# Fitting a nanobody to the exposed strands of ribosomal protein uL24

An exposed protein strand poses a mixed chemical problem: oily side chains lie beside charged ones, and a binder must cover the former without leaving the latter short of water or a partner. Here the strands belong to large ribosomal subunit protein uL24, from Bacteria candidate phyla, and the binder is a nanobody.

Target sequence: MRIKTGDTVVVISGKDRGKKGKVTQVFPTEDRVVVDGVNKMVKHLRSTQRGQKGQRIEFHGPIHVSNVMVADPKSGKPTRVRFTEQGEGEDKKKIRVAIGSETELE

Starting nanobody: QWQLVESGGGLVQAGGSLRLSCTASGFSFALHILGWYRQTAGNEREWVAFIINPSNIKYADSVKGRFTISRDNAKNTVYLQMNSLKPEDTAVYYCAAYDYLTDDSSWGQGTPVTVSS

Co-folded model of the target and the binder:
């Protein structure tokens, strides 16, 4: 998954298109992320006890990674991300790079 | 296939503590809202606590400040730490897992908790 917790992303499709927010949680095996301020959902947790109402829950639900792009750190606009390698041998690591600005992502 | 198994219930004196666990098999908790419910004799189930993530947790007023819900997705487990227990907390406790996008839910068989005065 190219997106990590802490990334700033832009929603590129769906009801929240154009919104920008920080990724608060990632689900790599499900290809989903939670973005602060995006995909507000209401879930009613039912109660069967007479006199206790069901609980209404508001939260930001996970969205598919195809609906977002990383925000370029310099321009703030949606960018594609590529990997490059830095270091040698056991110190070799992959670095994410915003394609537009060629800025390294954390 | 899919099942939830609660554990950690038992008999405890008022003022005591218990930690309930609920582990899923056959599915992953990752995309679920997790919760605890309880049922006293002769009554319907009532919700106690639920957790979406560490920043989005809700408690029933009757347990707020005494109970703590948490989750460990790597262990596929949700917990309920129950402190300062009262006789009124005596119930069968059930864990529940709710899909983020649907009304589908899964329930455990329950674990009994008895708090003696």
């Amino acid at each position: 998954m190219r997106i990590k917790t802490g990334d700033t992303v832009v929603v590129i499709s769906g009801k929240d298109r154009g919104k920008k927010g920080k990724v608060t949680q990632v689900f790599p095996t499900e290809d989903r992320v939670v973005v602060d301020g995006v995909n507000k959902m209401v879930k009613h947790l039912r109660s069967t006890q007479r006199g206790q109402k069901g609980q209404r829950i508001e939260f930001h639900g996970p969205i598919h990674v195809s609906n977002v792009m990383v925000a370029d750190p310099k321009s703030g606009k949606p960018t594609r991300v590529r990997f490059t390698e830095q270091g040698e041998g056991e110190d070799k690591k992959k670095i994410r790079v915003a394609i537009g600005s060629e800025t390294e992502l954390e | 296939q899919w099942q939830l198994v609660e554990s950690g219930g038992g008999l405890v004196q008022a003022g005591g503590s218990l930690r309930l666990s609920c582990t899923a098999s056959g599915f992953s908790f990752a995309l679920h809202i997790l919760g605890w419910y309880r049922q006293t004799a002769g009554n319907e189930r009532e919700w106690v606590a639920f957790i979406i993530n560490p920043s989005n947790i809700k408690y029933a007023d009757s347990v707020k400040g005494r109970f703590t819900i948490s989750r460990d997705n790597a262990k596929n487990t949700v917990y309920l730490q129950m402190n300062s227990l009262k006789p009124e907390d005596t119930a069968v406790y059930y864990c529940a897992a709710y899909d983020y996008l649907t009304d589908d839910s899964s329930w455990g068989q329950g674990t009994p908790v008895t708090v003696s005065s």

All structures here are predicted, and the outcomes are computed from them rather than measured. Numbering is sequential along each chain, with no antibody scheme. Each candidate makes one swap in the parent, the best nanobody so far.

## CDR1 and CDR2 at the aromatic patch

The first candidate carries L31K in CDR1 and ranks lower than the parent. The leucine rests against target F27 and E30. Lysine could in principle pair with that glutamate, but no reliable pose emerges, so a loss of nonpolar cover is only a possible explanation. Leucine stays.

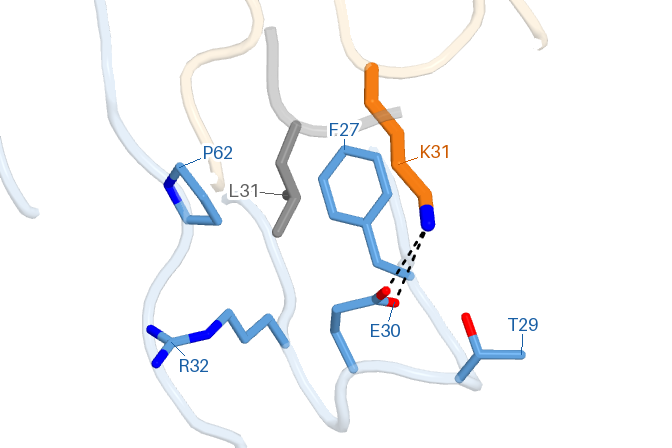
L31K, with the old side chain in gray, the new one in orange, and target residues including F27, E30 and P62 in blue. These views use one predicted model apiece and draw its polar contacts as dashes; some don't hold up in repeat predictions, and the text doesn't count them.

I52R, in CDR2, is predicted to be deleterious and is dropped. Isoleucine lies against target F59, a ring that may be better served by an oily neighbor than a charged one. The new complex is too uncertain to show where arginine goes.

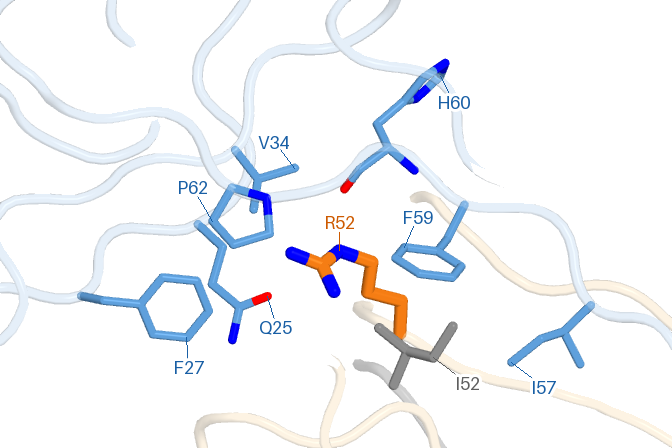
I52R near target F27, I57 and F59.

## The CDR3 backbone

For D99F in CDR3, the predicted effect is positive. Both residues hydrogen-bond to target K43 through their own backbone. Elsewhere, binder Y37 and W107 gain contacts with target S47 and R46, respectively, while binder A30 leaves target F27. The benefit may therefore be indirect. This candidate becomes the parent.

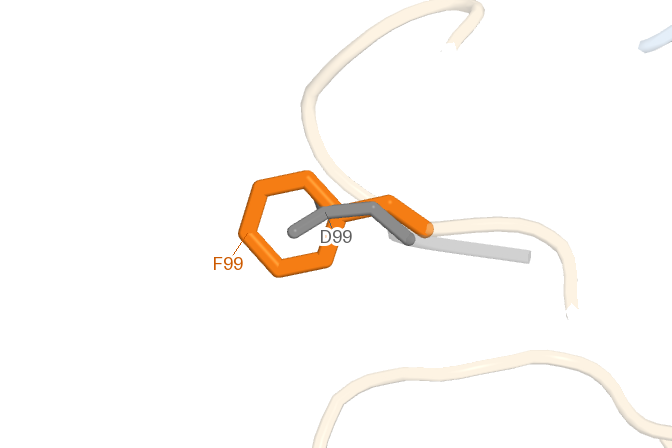
D99F, with no target residue close enough to draw.

F99R, at the same position, ranks higher and is carried forward. The backbone bond persists, and binder L101 now reaches target M41. However, binder Y37 loses hydrogen bonds to the backbone of target L45 and R46, and binder W107 parts from target R46. This mixed exchange does not readily explain the gain.

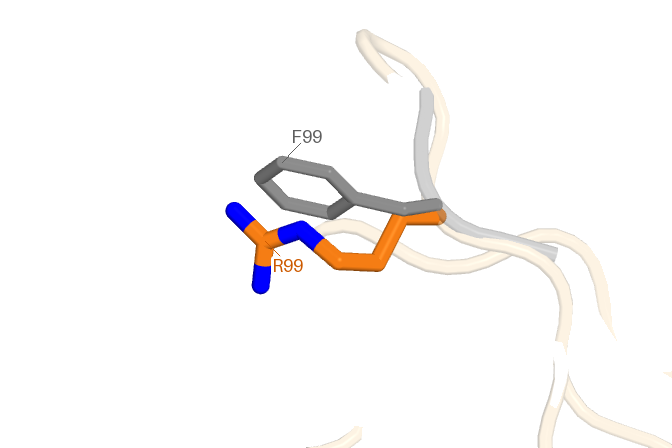
F99R, with no target residue within drawing range.

## Side chains around target F59 and P62

I52V in CDR2 is predicted to be neutral. In this parent, isoleucine touches target I57 and F59; valine, one carbon smaller, reaches only F59. New hydrogen bonds from binder K58 to target Q55 and the backbone of target R56 may compensate. The parent is retained.

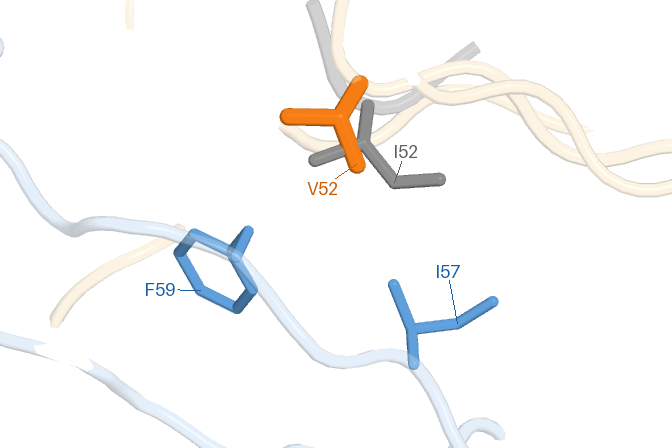
I52V beside target I57 and F59.

The CDR3 swap L101V is expected to reduce affinity. Leucine spans target M41 and P62, whereas valine only grazes target M41 and K43. The shorter branch probably cannot cover this nonpolar surface, and leucine is kept.

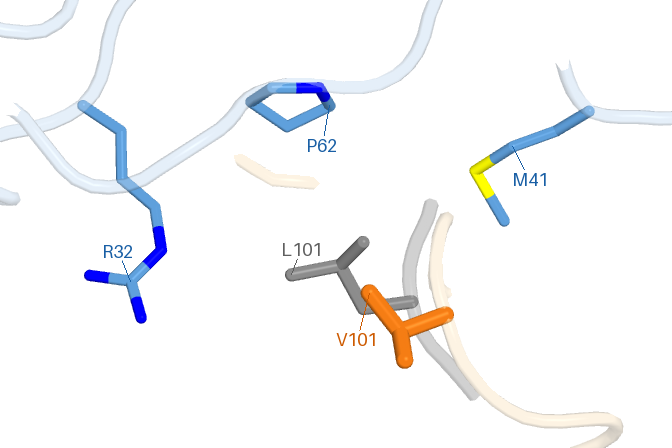
L101V with target R32, M41 and P62.

Next door, Y100M is expected to enhance affinity. Tyrosine and methionine both sit against target F59 and P62, so the partners alone do not explain the difference. A flexible, nonpolar chain plausibly fits these two rings better than a rigid aromatic group does. M100 joins R99 in the parent.

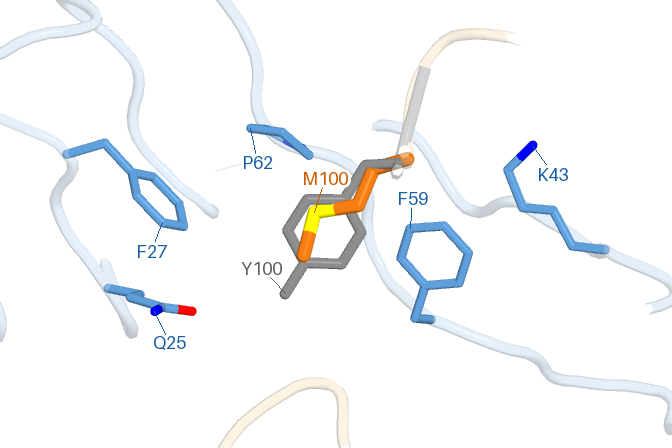
Y100M among target F27, K43, F59 and P62.

## Polar contacts along the strands

With D103P in CDR3, the ranking hardly moves. Aspartate forms a salt bridge with target K43, which proline merely brushes, while binder W47 gains a hydrogen bond to target Q55. Either the bridge contributes little or its loss is offset. The parent keeps aspartate.

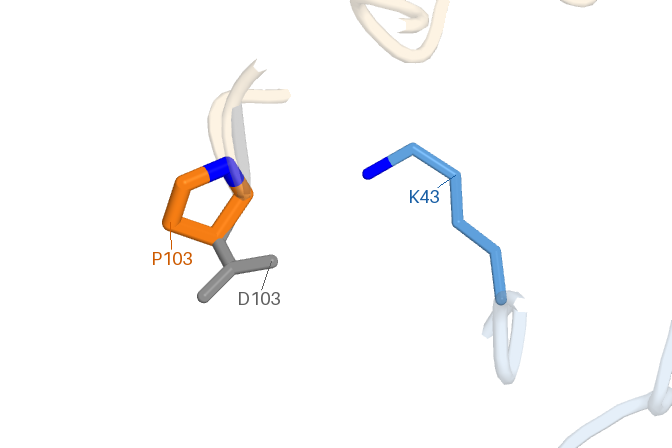
D103P beside target K43.

K58L in CDR2 is predicted to be neutral and is not adopted. Lysine hydrogen-bonds to target Q55 and the backbone of target R56; leucine instead leans on target Q55 and I57. Polar bonding and nonpolar contact appear to be of similar value here.

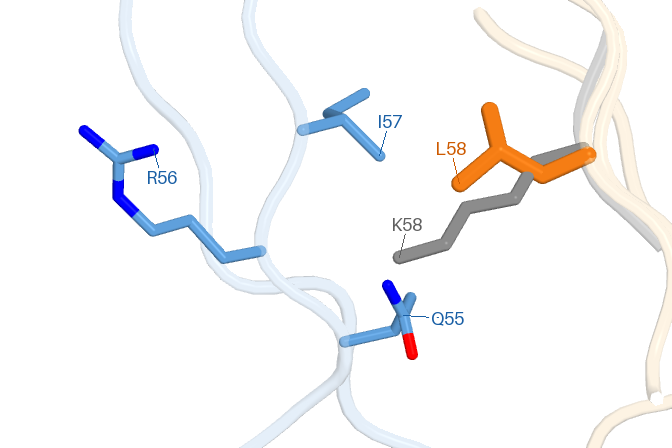
K58L alongside target Q55, R56 and I57.

## The surface from target P62 to L45

M100E in CDR3 ranks far lower, so methionine stays. Glutamate still contacts target F59 and P62, but the salt bridge between binder D103 and target K43 disappears. A likely cost is stripping water from a carboxylate against nonpolar rings: the same neighbors can suit one side chain and penalize another.

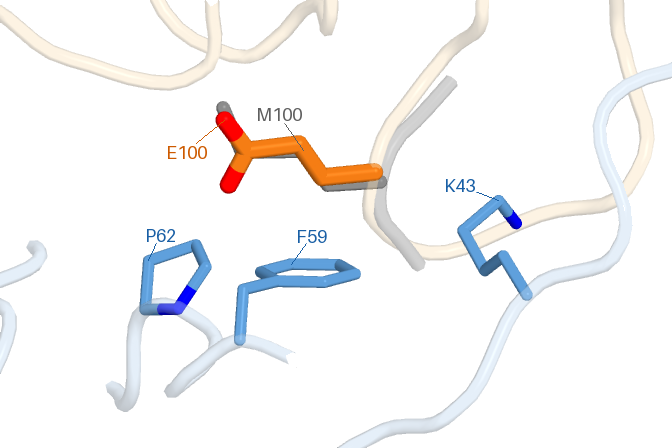
M100E with target K43, F59 and P62.

The predicted effect of I33F, in CDR1, is strongly negative. Isoleucine bridges target L45 and F59, whereas phenylalanine meets target K43 and L45. Binder F50 also loses target Q55, although binder K58 gains target I57. The ring seems too bulky for this space, and the swap is discarded.

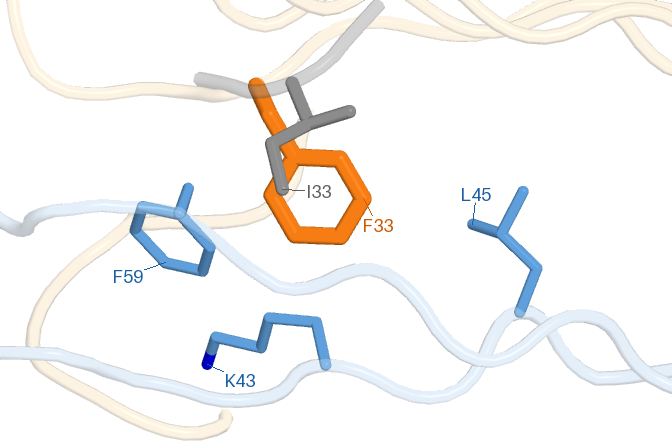
I33F among target K43, L45 and F59.

Y98V in CDR3 is predicted to be deleterious. Tyrosine covers target L45 and hydrogen-bonds to the backbone of target R46; valine scarcely reaches target K43 and L45. Among other rearrangements, binder I33 trades target L45 for K43, and binder Y37 and W107 both lose target S47. Tyrosine is retained, its length and polar tip probably both useful.

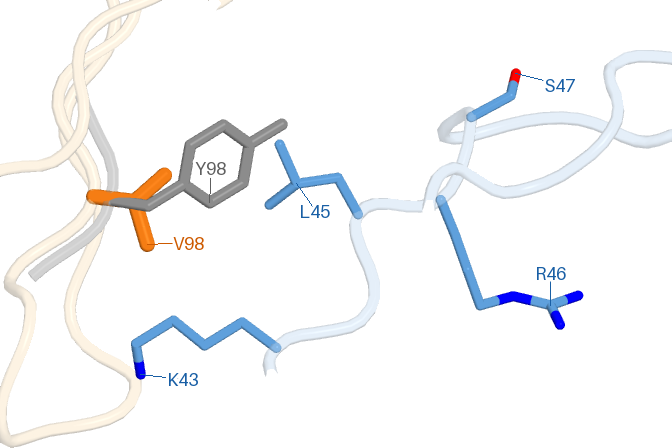
Y98V near target K43, L45, R46 and S47.

## The CDR1 rim

The candidate with S28R ranks about level with the parent, which stands. Serine and arginine each make only glancing contact with target E30. No salt bridge appears, so simply placing an opposite charge nearby seems insufficient.

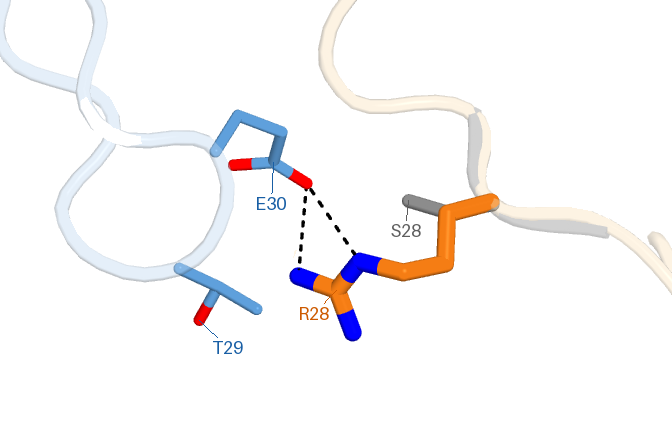
S28R near target T29 and E30.

A30G is expected to reduce affinity. Alanine sets its methyl group against target F27, while glycine only skims target F27 and E30. Removing the methyl may both uncover the ring and loosen the loop. Alanine remains.

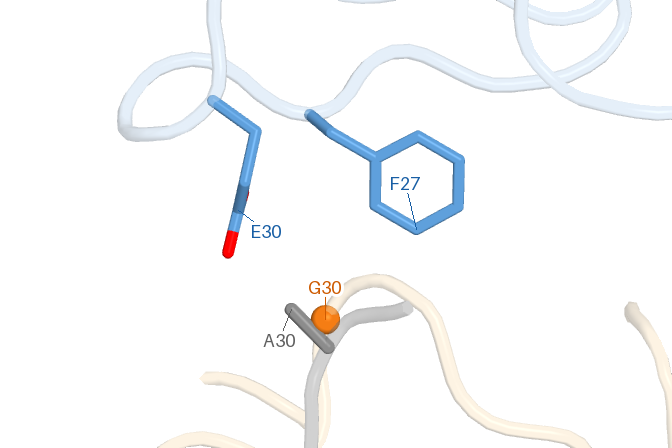
A30G beside target F27 and E30.

## CDR2 along target I57 to F59

I52H is predicted to be strongly deleterious and is set aside. Histidine keeps the contact with target F59 but loses target I57, which binder K58 now touches. Valine gives up the same contact without penalty, so histidine's polarity or flat shape is the likelier cause. A preference for aliphatic side chains would also fit the arginine result.

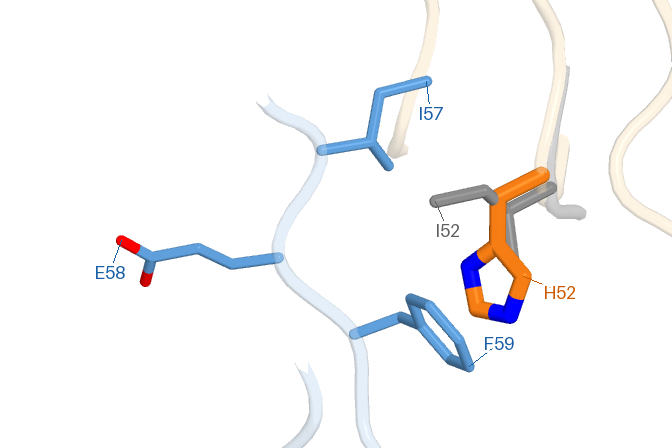
I52H with target I57, E58 and F59.

For N56H, the predicted effect is negligible. Asparagine's hydrogen bond to the backbone of target E58 gives way to histidine resting on target F59, apparently an even trade. The parent is unchanged.

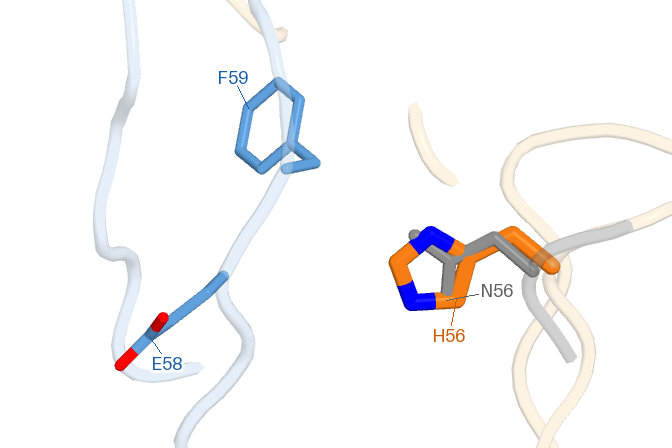
N56H beside target E58 and F59.

## CDR3 between target K43 and F59

M100F ranks lower, leaving methionine in place. Phenylalanine preserves the contacts with target F59 and P62 and even adds a hydrogen bond from its backbone to target K43. Since both aromatic residues trail methionine, ring shape looks a better explanation than tyrosine's hydroxyl alone.

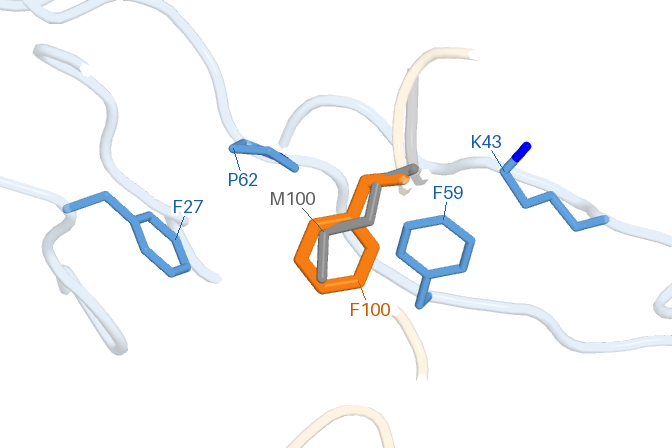
M100F among target F27, K43, F59 and P62.

D103L is expected to reduce affinity sharply and is rejected. The salt bridge to target K43 goes, and leucine makes only faint contact with target V42 and F59. The whole pose shifts: binder E44 and E46 gain contacts around target S47 and T48, while binder I33, Y37 and F50 lose target L45, S47 and Q55, respectively. Because proline is tolerated without the bridge, trouble accommodating leucine probably matters more than the missing charge.

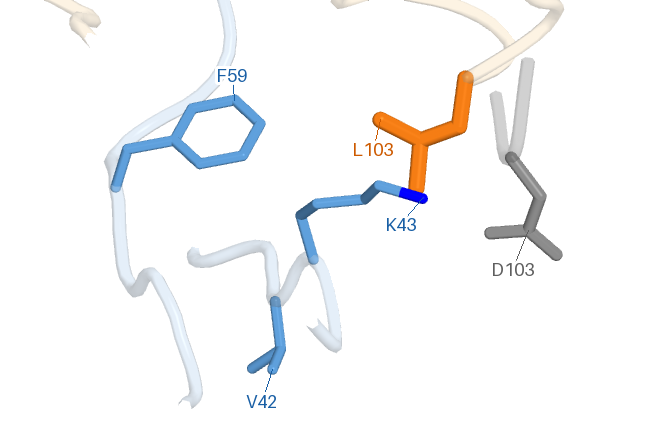
D103L near target V42, K43 and F59.

## The whole interface

The best design overall is the candidate produced by Y100M. It differs from the start by D99R and Y100M and ranks far higher, with moderate confidence in its predicted interface.

Final nanobody: QWQLVESGGGLVQAGGSLRLSCTASGFSFALHILGWYRQTAGNEREWVAFIINPSNIKYADSVKGRFTISRDNAKNTVYLQMNSLKPEDTAVYYCAAYRMLTDDSSWGQGTPVTVSS

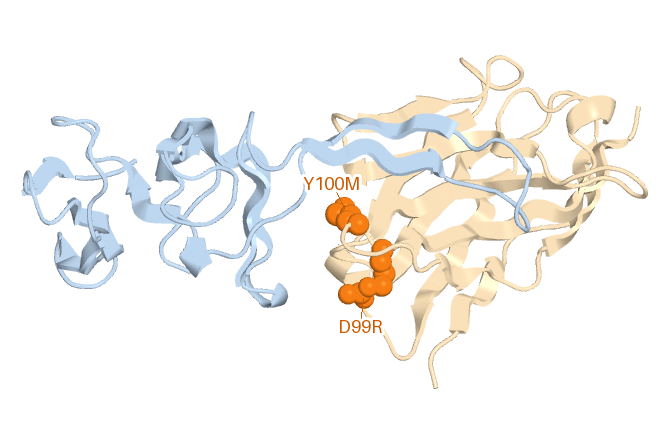
The final complex, with the target in pale blue, the binder in pale orange, and the changed side chains R99 and M100 as orange spheres.

The predictions favor closely fitted nonpolar cover over target F27, M41, L45, I57, F59 and P62. On the binder, that means a methyl at 30, leucines at 31 and 101, branched aliphatic residues at 33 and 52, and flexible methionine at 100. Binder Y98 supplies both cover and a hydrogen bond, and binder F50 adds contacts that no swap tests.

Polar positions appear more forgiving. Binder 28, 56 and 58 each tolerate the alternative tried, and 103 accepts aspartate or proline. Arginine ranks highest at 99, although its contact with target K43 runs through the binder backbone.

The predictions disfavor charged or polar swaps at binder 31, 52 and 100, aromatic rings at 33 and 100, shorter side chains at 30, 98 and 101, and leucine at 103.